Student: The target is a beta/gamma crystallin from Burkholderiaceae, possibly a single domain, and the binder is an antibody Fv.

Target: MIRRALAIIALALAQQAYAKPLAIPNDDSAADKAIAITTQYQLTHDNVECLQFDTFDKGTFYVVRVREIRPKACGGAPDVSPTLFFLKIRKSYGRTLMSADGDGSRYVLPKRVTKSD

Starting design: VH: DVQLQESGPSLVKPSQTLSLTCSVTGDSVTSQLWSWIRKFPGNRLEYMGYVDPDGATYYNPSLKSRISITRDTSKNQYYLDLNSVTTEDTATYYCANENLDYWGQGTLVTVSA VL: DIVLTQSPATLSVTPGNSVSLSCRASQSVGIFLHWYQQKSHESPRLLIKYGTTLQSGIPSRFSGSGSGTDFTLSINSVETEDFGMYFCQQDVSVPFTFGGGTKLEIK

Here is the predicted structure of the unmutated complex.
């Protein structure tokens, strides 16, 4: 009886703790997470200074569009800012998926981009 | 392929709660976002909200606190409850998947005294 | 809220001719603009995703163009089965919204 009562109280307290501040509460946090994931997994050969991160609030998650920017130091064609990929970032946990295709219709776990890409 | 089927009453009285069921086959109700959309007379579409894989919800602010979306994973169903309805809630109600590429057939709900 | 304005409200066309349907967003939606067809007593059918990507099973006479705020759905050589309602939809950010629709009808 005492063990079951303590377990019930512990479950109630755990449920209150999990009713929960968001790990990714705003656009700036979503951009920061996107930068971290992009660098951690080396999702591109571009330096972060040559990237732009556009955040979109989708309700329970963000989508972040990662684009190249082409100032002179970054190379590439001027006036072109191609989309490299999208990231889908869960607000509650920060779980992040990467677009598997160019249109963002399908998402997979991020995979490190190799040097020879 | 994913299939969705709406079910529920076709007539609801003002001030009551409109309650609909979406039965999902060919995919799990926990695999993606599952949406409710409605189409008013005059061809205006409104995105109402969704339930996500973790059971969290999004509701269109236009519906304020009148809307609730829930699910039952054991039945592979999700539900729409719309409280305190008026004649302006008369519409065809659709359930749909995350990408809005699979839709149910739609069910007309008339709110009338 | 992002308002999607479709024009014209009604478009009358003789089968075999080509048409273009317009969707203008009140603020940039990037590429997150999608096109649907809805015939009488049917559910909406996704035609074009992300402004330009033709969905599987949709005839190649349909195409989409545009980004940001101005989007166009084009139907080359309209067939009798194409008559019905056409809607644009944005999911760039919540609340997700639809355009008011364009009715495509026989001339």
């Amino acid at each position: 009886m005492i063990r079951r009562a303590l377990a019930i109280i512990a479950l109630a307290l755990a449920q209150q703790a999990y009713a929960k501040p968001l790990a990714i509460p705003n656009d700036d946090s979503a951009a920061d997470k996107a930068i971290a994931i992009t660098t951690q997994y080396q999702l591109t050969h571009d330096n972060v200074e040559c990237l732009q991160f556009d955040t979109f609030d989708k309700g329970t998650f963000y989508v972040v569009r990662v684009r190249e920017i082409r100032p002179k130091a970054c190379g590439g064609a001027p006036d072109v800012s191609p989309t490299l990929f999208f990231l889908k970032i869960r607000k509650s946990y920060g779980r992040t998926l990467m677009s598997a295709d160019g249109d963002g219709s399908r998402y997979v776990l991020p995979k490190r981009v190799t040097k020879s890409d | 392929d994913v299939q969705l089927q709406e079910s529920g009453p076709s007539l609801v009285k003002p001030s009551q709660t409109l309650s609909l069921t979406c039965s999902v086959t060919g995919d799990s109700v926990t695999s993606q976002l599952w949406s409710w959309i409605r189409k008013f007379p005059g061809n205006r579409l409104e995105y109402m909200g969704y339930v996500d894989p973790d059971g969290a919800t999004y509701y269109n602010p236009s519906l304020k606190s009148r809307i609730s979306i829930t699910r039952d994973t054991s039945k592979n169903q999700y539900y729409l409850d719309l409280n305190s309805v008026t004649t302006e809630d008369t519409a065809t109600y659709y359930c749909a998947n995350e990408n809005l590429d699979y839709w149910g057939q739609g069910t007309l709900v008339t709110v009338s005294a | 809220d992002i308002v999607l304005t479709q024009s014209p409200a009604t478009l009358s066309v003789t089968p075999g001719n080509s048409v273009s349907l317009s969707c203008r967003a009140s603020q940039s939606v990037g590429i997150f603009l999608h096109w649907y067809q809805q015939k009488s007593h049917e559910s909406p059918r996704l035609l074009i995703k992300y402004g330009t990507t033709l969905q599987s099973g949709i005839p190649s006479r349909f195409s989409g163009s545009g980004s940001g705020t101005d989007f166009t759905l084009s139907i080359n050589s309209v067939e009798t089965e194409d008559f019905g309602m056409y809607f644009c939809q944005q999911d760039v950010s919540v609340p997700f919204t639809f355009g008011g629709g364009t009715k495509l009808e026989i001339k």

With each chain numbered sequentially, how does the antibody sit?

Tutor: Every structure and outcome here is inferred by computation, not measured. The antibody cradles the target's Lys58 to Thr60 loop. VH Tyr50 hydrogen-bonds to it, VL Asp91, Val94 and Phe96 gather around Lys58, and the Val94 backbone bonds to target Asp57. VH Asp52 and Asp54 pair with target Arg90, and VH Glu98 with Lys88. VL Phe32 and Val92 cover target Phe56, VH Leu33 meets Phe61, and VL Tyr50 lies against Asp103 to Ser105.

Student: Call the best design so far the template. True or false: swapping VL valine 94 to serine is predicted to favor binding.

Tutor: False; it is predicted to disfavor binding strongly. Val94, in CDR-L3, rests against target Lys58 and Gly59. With serine, the complex has no reliable placement. A small polar side chain probably cannot supply the same nonpolar cover.

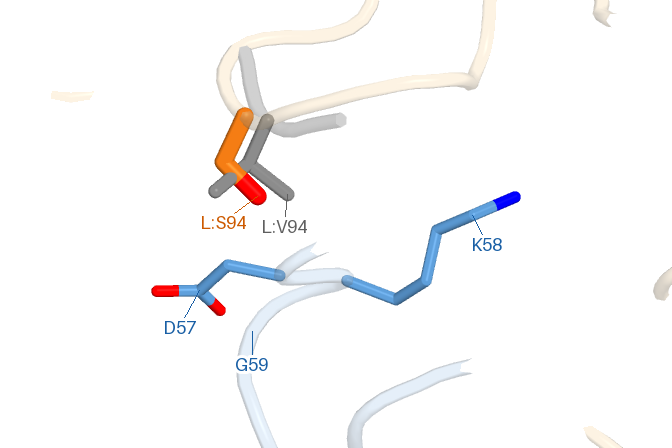
VL valine 94 to serine beside target Asp57, Lys58 and Gly59, with the old side chain gray, the new one orange and target residues blue. Only one of the repeated predictions is pictured each time, with dashes for its possible hydrogen bonds; some don't hold up in repeat predictions, and the text doesn't count them.

Student: Should I expect VL threonine 53 to asparagine to boost binding?

Tutor: No, expect essentially no change. Either polar residue at this CDR-L2 position only grazes target Asp103, so little seems to be at stake. The template stays.

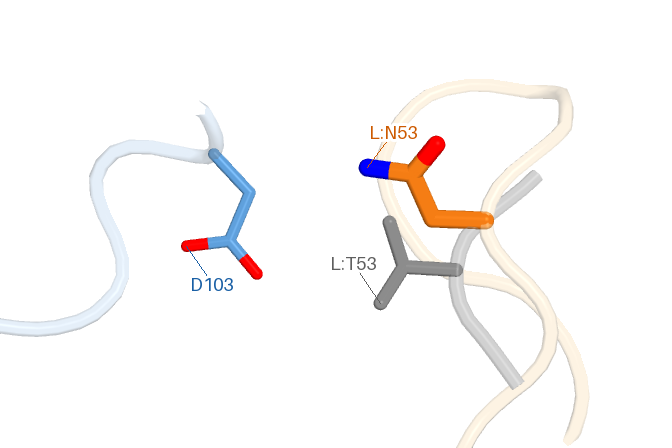
VL threonine 53 to asparagine, near target Asp103.

Student: Would VL valine 94 to tryptophan be considered affinity-maturing?

Tutor: No, it sharply erodes predicted affinity. Valine's fit against target Asp57 to Gly59 gives way to an uncertain binding position. Tryptophan offers plenty of nonpolar surface, but is probably too bulky so near the target's backbone.

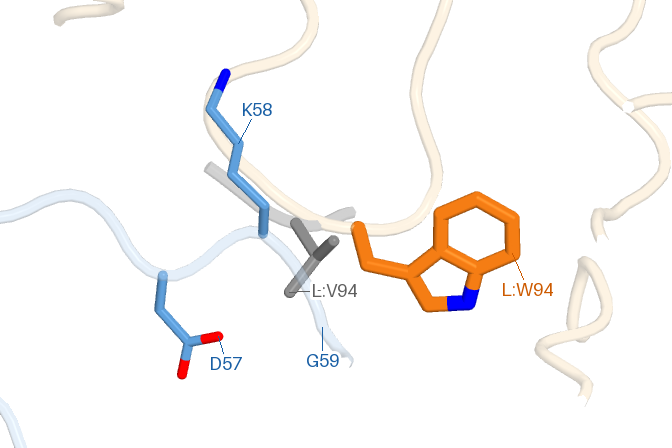
VL valine 94 to tryptophan, with target Asp57, Lys58 and Gly59.

Student: True or false: VH alanine 56 to asparagine would favor binding.

Tutor: False; modelled binding is about the same. Ala56, in CDR-H2, brushes target Thr60 and Arg90. Asparagine settles against Thr60, but VH Asp54 stops packing against Arg90. The gain and loss may cancel, and alanine stays.

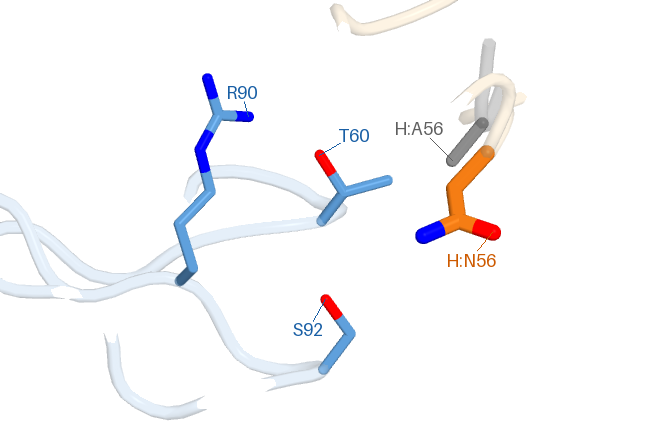
VH alanine 56 to asparagine, with target Thr60, Arg90 and Ser92.

Student: Should I expect a boost from VH asparagine 99 to threonine?

Tutor: No, expect a decline. Asn99, in CDR-H3, only skims target Ser105, yet the mutant cannot be placed with confidence. So faint a contact doesn't explain that; perhaps a side chain branching near the backbone disturbs this short loop.

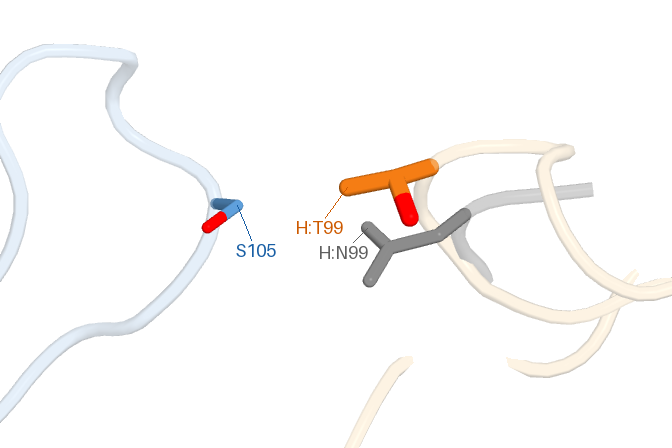
VH asparagine 99 to threonine, near target Ser105.

Student: Would VL serine 93 to lysine count as affinity-maturing?

Tutor: Yes, it matures predicted affinity, and this mutant becomes the template. Both residues make only glancing contact with target Asp57 from CDR-L3. A positive charge near that acid may help, but no salt bridge appears to confirm the idea.

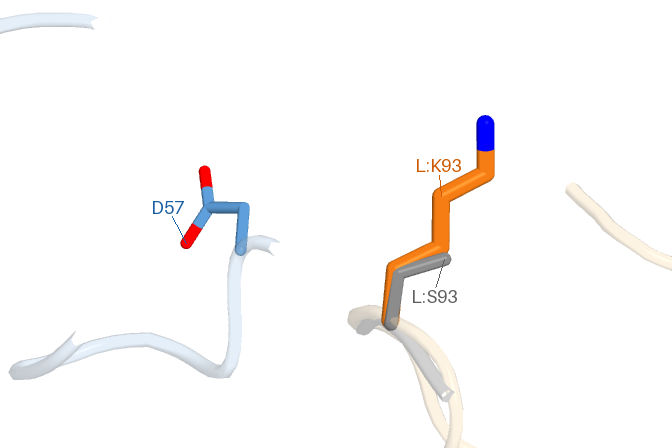
VL serine 93 to lysine, beside target Asp57.

Student: True or false: relative to the Lys93 template, VH aspartate 52 to histidine would favor binding.

Tutor: False; it is computed to disfavor binding. Asp52, in CDR-H2, hydrogen-bonds to target Thr60 and forms a salt bridge with Arg90. Histidine merely leans on Arg90. VL Asp91 gains a salt bridge with target Lys58 and VL Lys93 packs against Asp57, but these apparently cannot replace the acid's bonds.

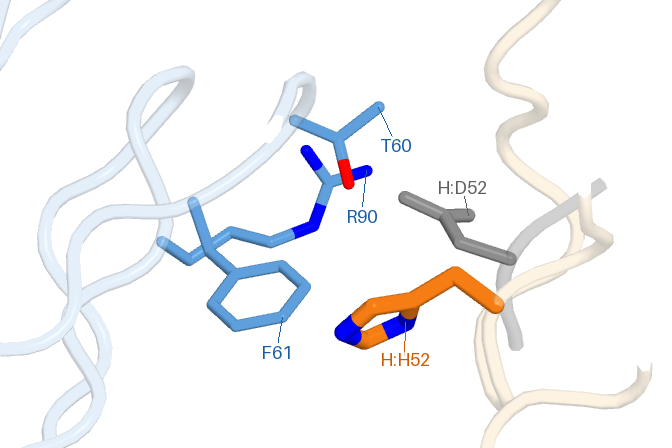
VH aspartate 52 to histidine, with target Thr60, Phe61 and Arg90.

Student: Should I expect VL valine 92 to aspartate to boost binding?

Tutor: No, expect a steep decline. Val92, in CDR-L3, sits against target Phe56, and with aspartate no dependable arrangement emerges. Pressing a carboxylate against an aromatic ring probably strips away its water with little in return.

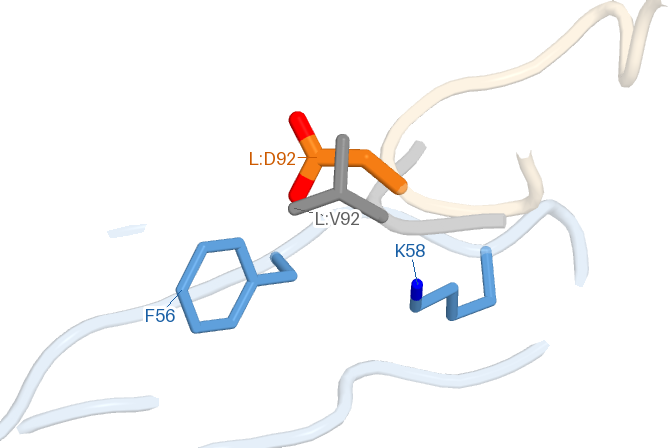
VL valine 92 to aspartate, with target Phe56 and Lys58.

Student: Is VH tyrosine 58 to serine an affinity-maturing swap?

Tutor: No, it erodes modelled affinity. This CDR-H2 ring covers target Gly59, which serine scarcely reaches. VL Val94 also loses its hold on Gly59 and its backbone bond to Asp57. New contacts form with target Val63, Phe86 and Ser105, but the net loss suggests that the ring helps seat the central loop.

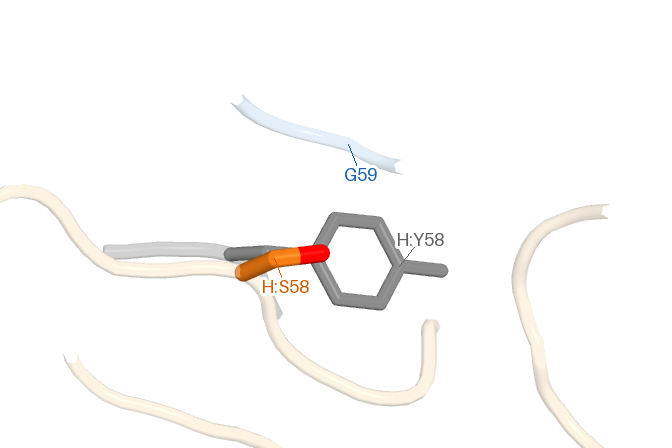
VH tyrosine 58 to serine, beside target Gly59.

Student: True or false: VH tyrosine 50 to leucine would favor binding.

Tutor: False; the prediction is far poorer, with no trustworthy binding position. Tyr50, in CDR-H2, hydrogen-bonds to the backbone of target Lys58 and Thr60, and to the Thr60 side chain. Leucine has no hydroxyl, so it probably leaves those polar groups unpartnered.

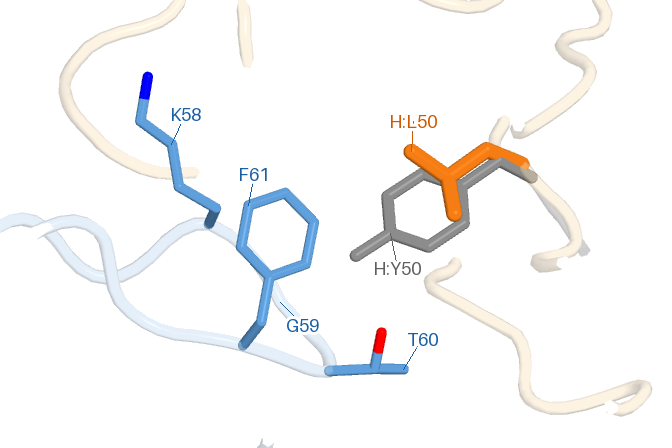
VH tyrosine 50 to leucine, overlaid on the template's pose, with target Lys58, Gly59, Thr60 and Phe61.

Student: Should I expect a boost from VH aspartate 52 to proline?

Tutor: No, expect a large decline, and the placement becomes doubtful. Like histidine, proline removes the acid linking target Thr60 and Arg90. It also restricts the backbone and may distort CDR-H2, which could explain why it fares worse still.

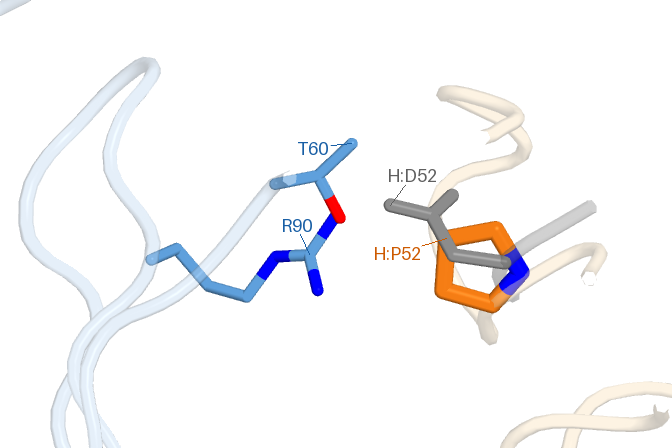
VH aspartate 52 to proline, with target Thr60 and Arg90.

Student: Would VH leucine 33 to valine mature affinity?

Tutor: No, predicted affinity stays roughly flat. Leu33, in CDR-H1, lies against target Phe61, and the shorter valine only just reaches it. Meanwhile VH Asp54 gains a salt bridge with target Arg95 and VH Ala56 closes on Thr60, perhaps compensating. Leucine stays.

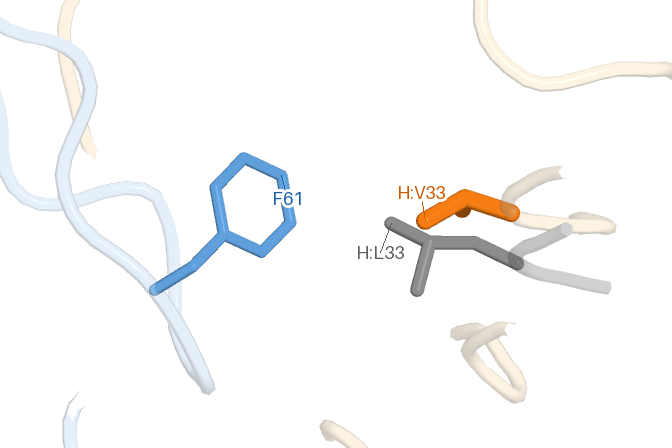
VH leucine 33 to valine, beside target Phe61.

Student: True or false: VL valine 94 to isoleucine would favor binding.

Tutor: False; it is predicted to disfavor binding. Isoleucine keeps the backbone bond to target Asp57 and the packing along Asp57 to Gly59, while VH Asn99 and VL Tyr50 gain contacts with target Ser105 and Gly104, respectively. The contacts don't explain the loss, though even one extra carbon may crowd this spot.

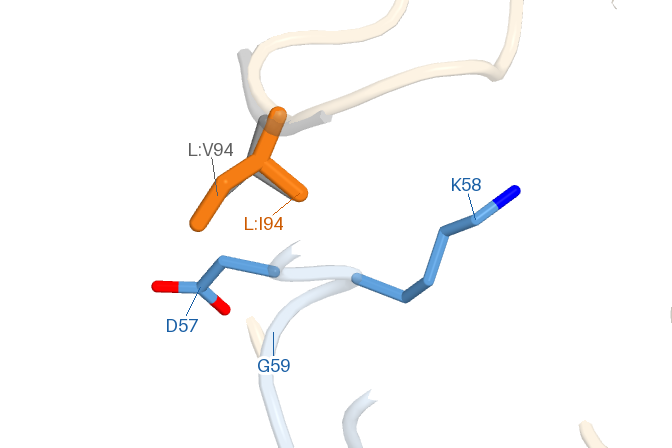
VL valine 94 to isoleucine, with target Asp57, Lys58 and Gly59.

Student: Should I expect VL isoleucine 31 to serine to boost binding?

Tutor: Yes, a boost is predicted, and Ser31 joins Lys93 in the template. Neither residue at this CDR-L1 position touches the target consistently, so contacts offer no explanation. A small polar group may simply suit a spot where isoleucine has no steady partner.

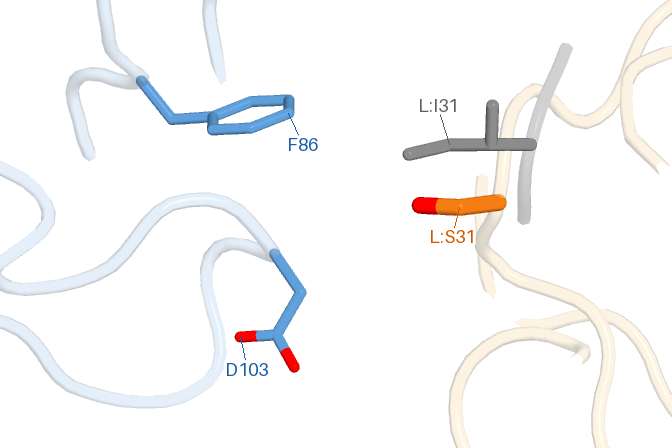
VL isoleucine 31 to serine, with target Phe86 and Asp103.

Student: On this new template, would VL valine 94 to serine be affinity-maturing?

Tutor: No, it again erodes predicted affinity severely. This time serine is seen hovering at the edge of target Asp57, Lys58 and Gly59, without valine's packing or backbone bond. That suggests the side chain helps hold the backbone where it can bond.

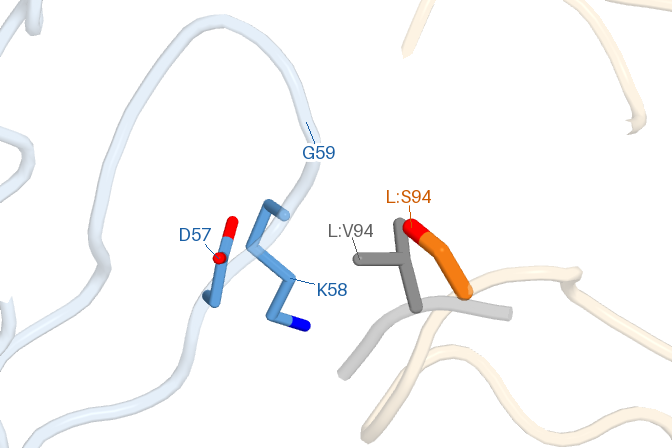
VL valine 94 to serine in the Ser31 and Lys93 template, with target Asp57, Lys58 and Gly59.

Student: True or false: VL valine 92 to alanine would favor binding.

Tutor: True, and the predicted gain is large, so the template takes on Ala92. Alanine still rests on target Phe56. VL Lys93 now meets that ring too, VL Phe32 reaches target Lys58, and VL Thr53 hydrogen-bonds to Asp103. Trimming the side chain seems to let VL settle closer while keeping the contact nonpolar, unlike aspartate.

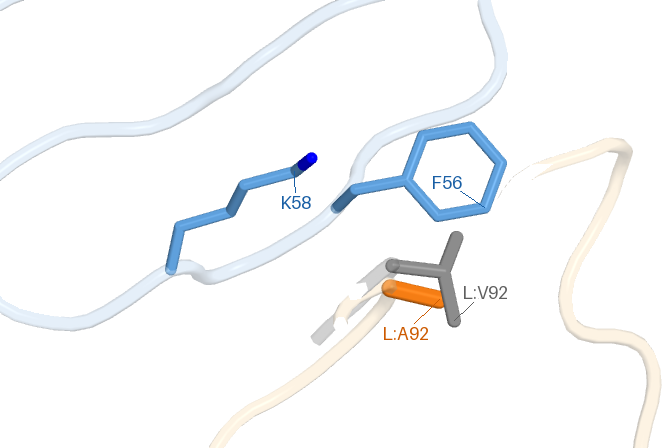
VL valine 92 to alanine, with target Phe56 and Lys58.

Student: Should I expect a boost from VL phenylalanine 32 to isoleucine?

Tutor: No, expect a decline. Phe32, in CDR-L1, spans target Phe56, Lys58 and Phe86, whereas isoleucine keeps only Phe56. VL Thr53 loses its bond to target Asp103, and VL Tyr50 trades packing against Ser105 for a bond to the Asp103 backbone. Added salt bridges to target Lys58 and Arg95 apparently don't make up for the broad ring.

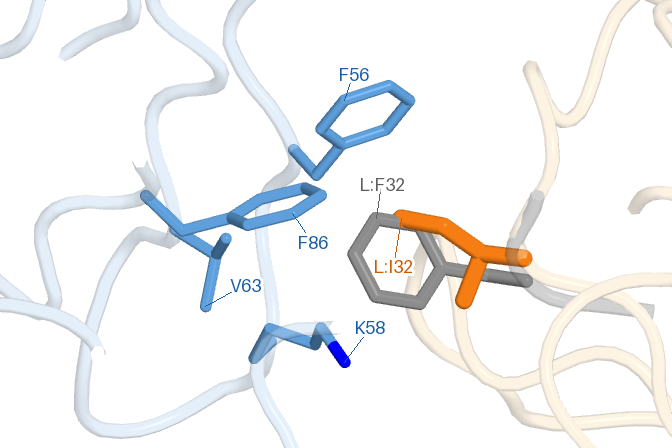
VL phenylalanine 32 to isoleucine, with target Phe56, Lys58, Val63 and Phe86.

Student: Which design comes out best overall?

Tutor: The one carrying VL Ser31, Ala92 and Lys93, with VH unchanged. It is predicted to bind far better than the start, and its interface is modelled with confidence.

Final design: VH: DVQLQESGPSLVKPSQTLSLTCSVTGDSVTSQLWSWIRKFPGNRLEYMGYVDPDGATYYNPSLKSRISITRDTSKNQYYLDLNSVTTEDTATYYCANENLDYWGQGTLVTVSA VL: DIVLTQSPATLSVTPGNSVSLSCRASQSVGSFLHWYQQKSHESPRLLIKYGTTLQSGIPSRFSGSGSGTDFTLSINSVETEDFGMYFCQQDAKVPFTFGGGTKLEIK

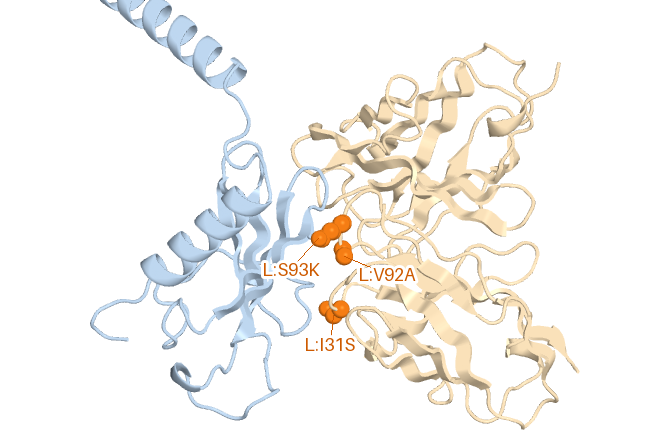
The whole final complex, with the target pale blue, the binder pale orange and the side chains that differ from the start as orange spheres.

Student: So what does this target want from a binder?

Tutor: The predictions favor a close fit around its Asp57 to Thr60 stretch: hydrogen-bonding tyrosine at VH 50, a covering ring at VH 58, and valine at VL 94, where serine, isoleucine and tryptophan all lose ground. Target Arg90 and Thr60 call for aspartate at VH 52. VH Asp54 and Glu98 and VL Asp91 and Phe96 also line the site, though they are untested.

Target Phe56 is best served by small, nonpolar alanine at VL 92 and a broad aromatic at VL 32. At the rim, lysine at VL 93 and serine at VL 31 are favored for less certain reasons, while VH 33, VH 56 and VL 53 tolerate the modest swaps tried. The predictions argue against an acid at VL 92, threonine at VH 99, resizing VL 94, and giving up the polar bonds of VH 50 or VH 52.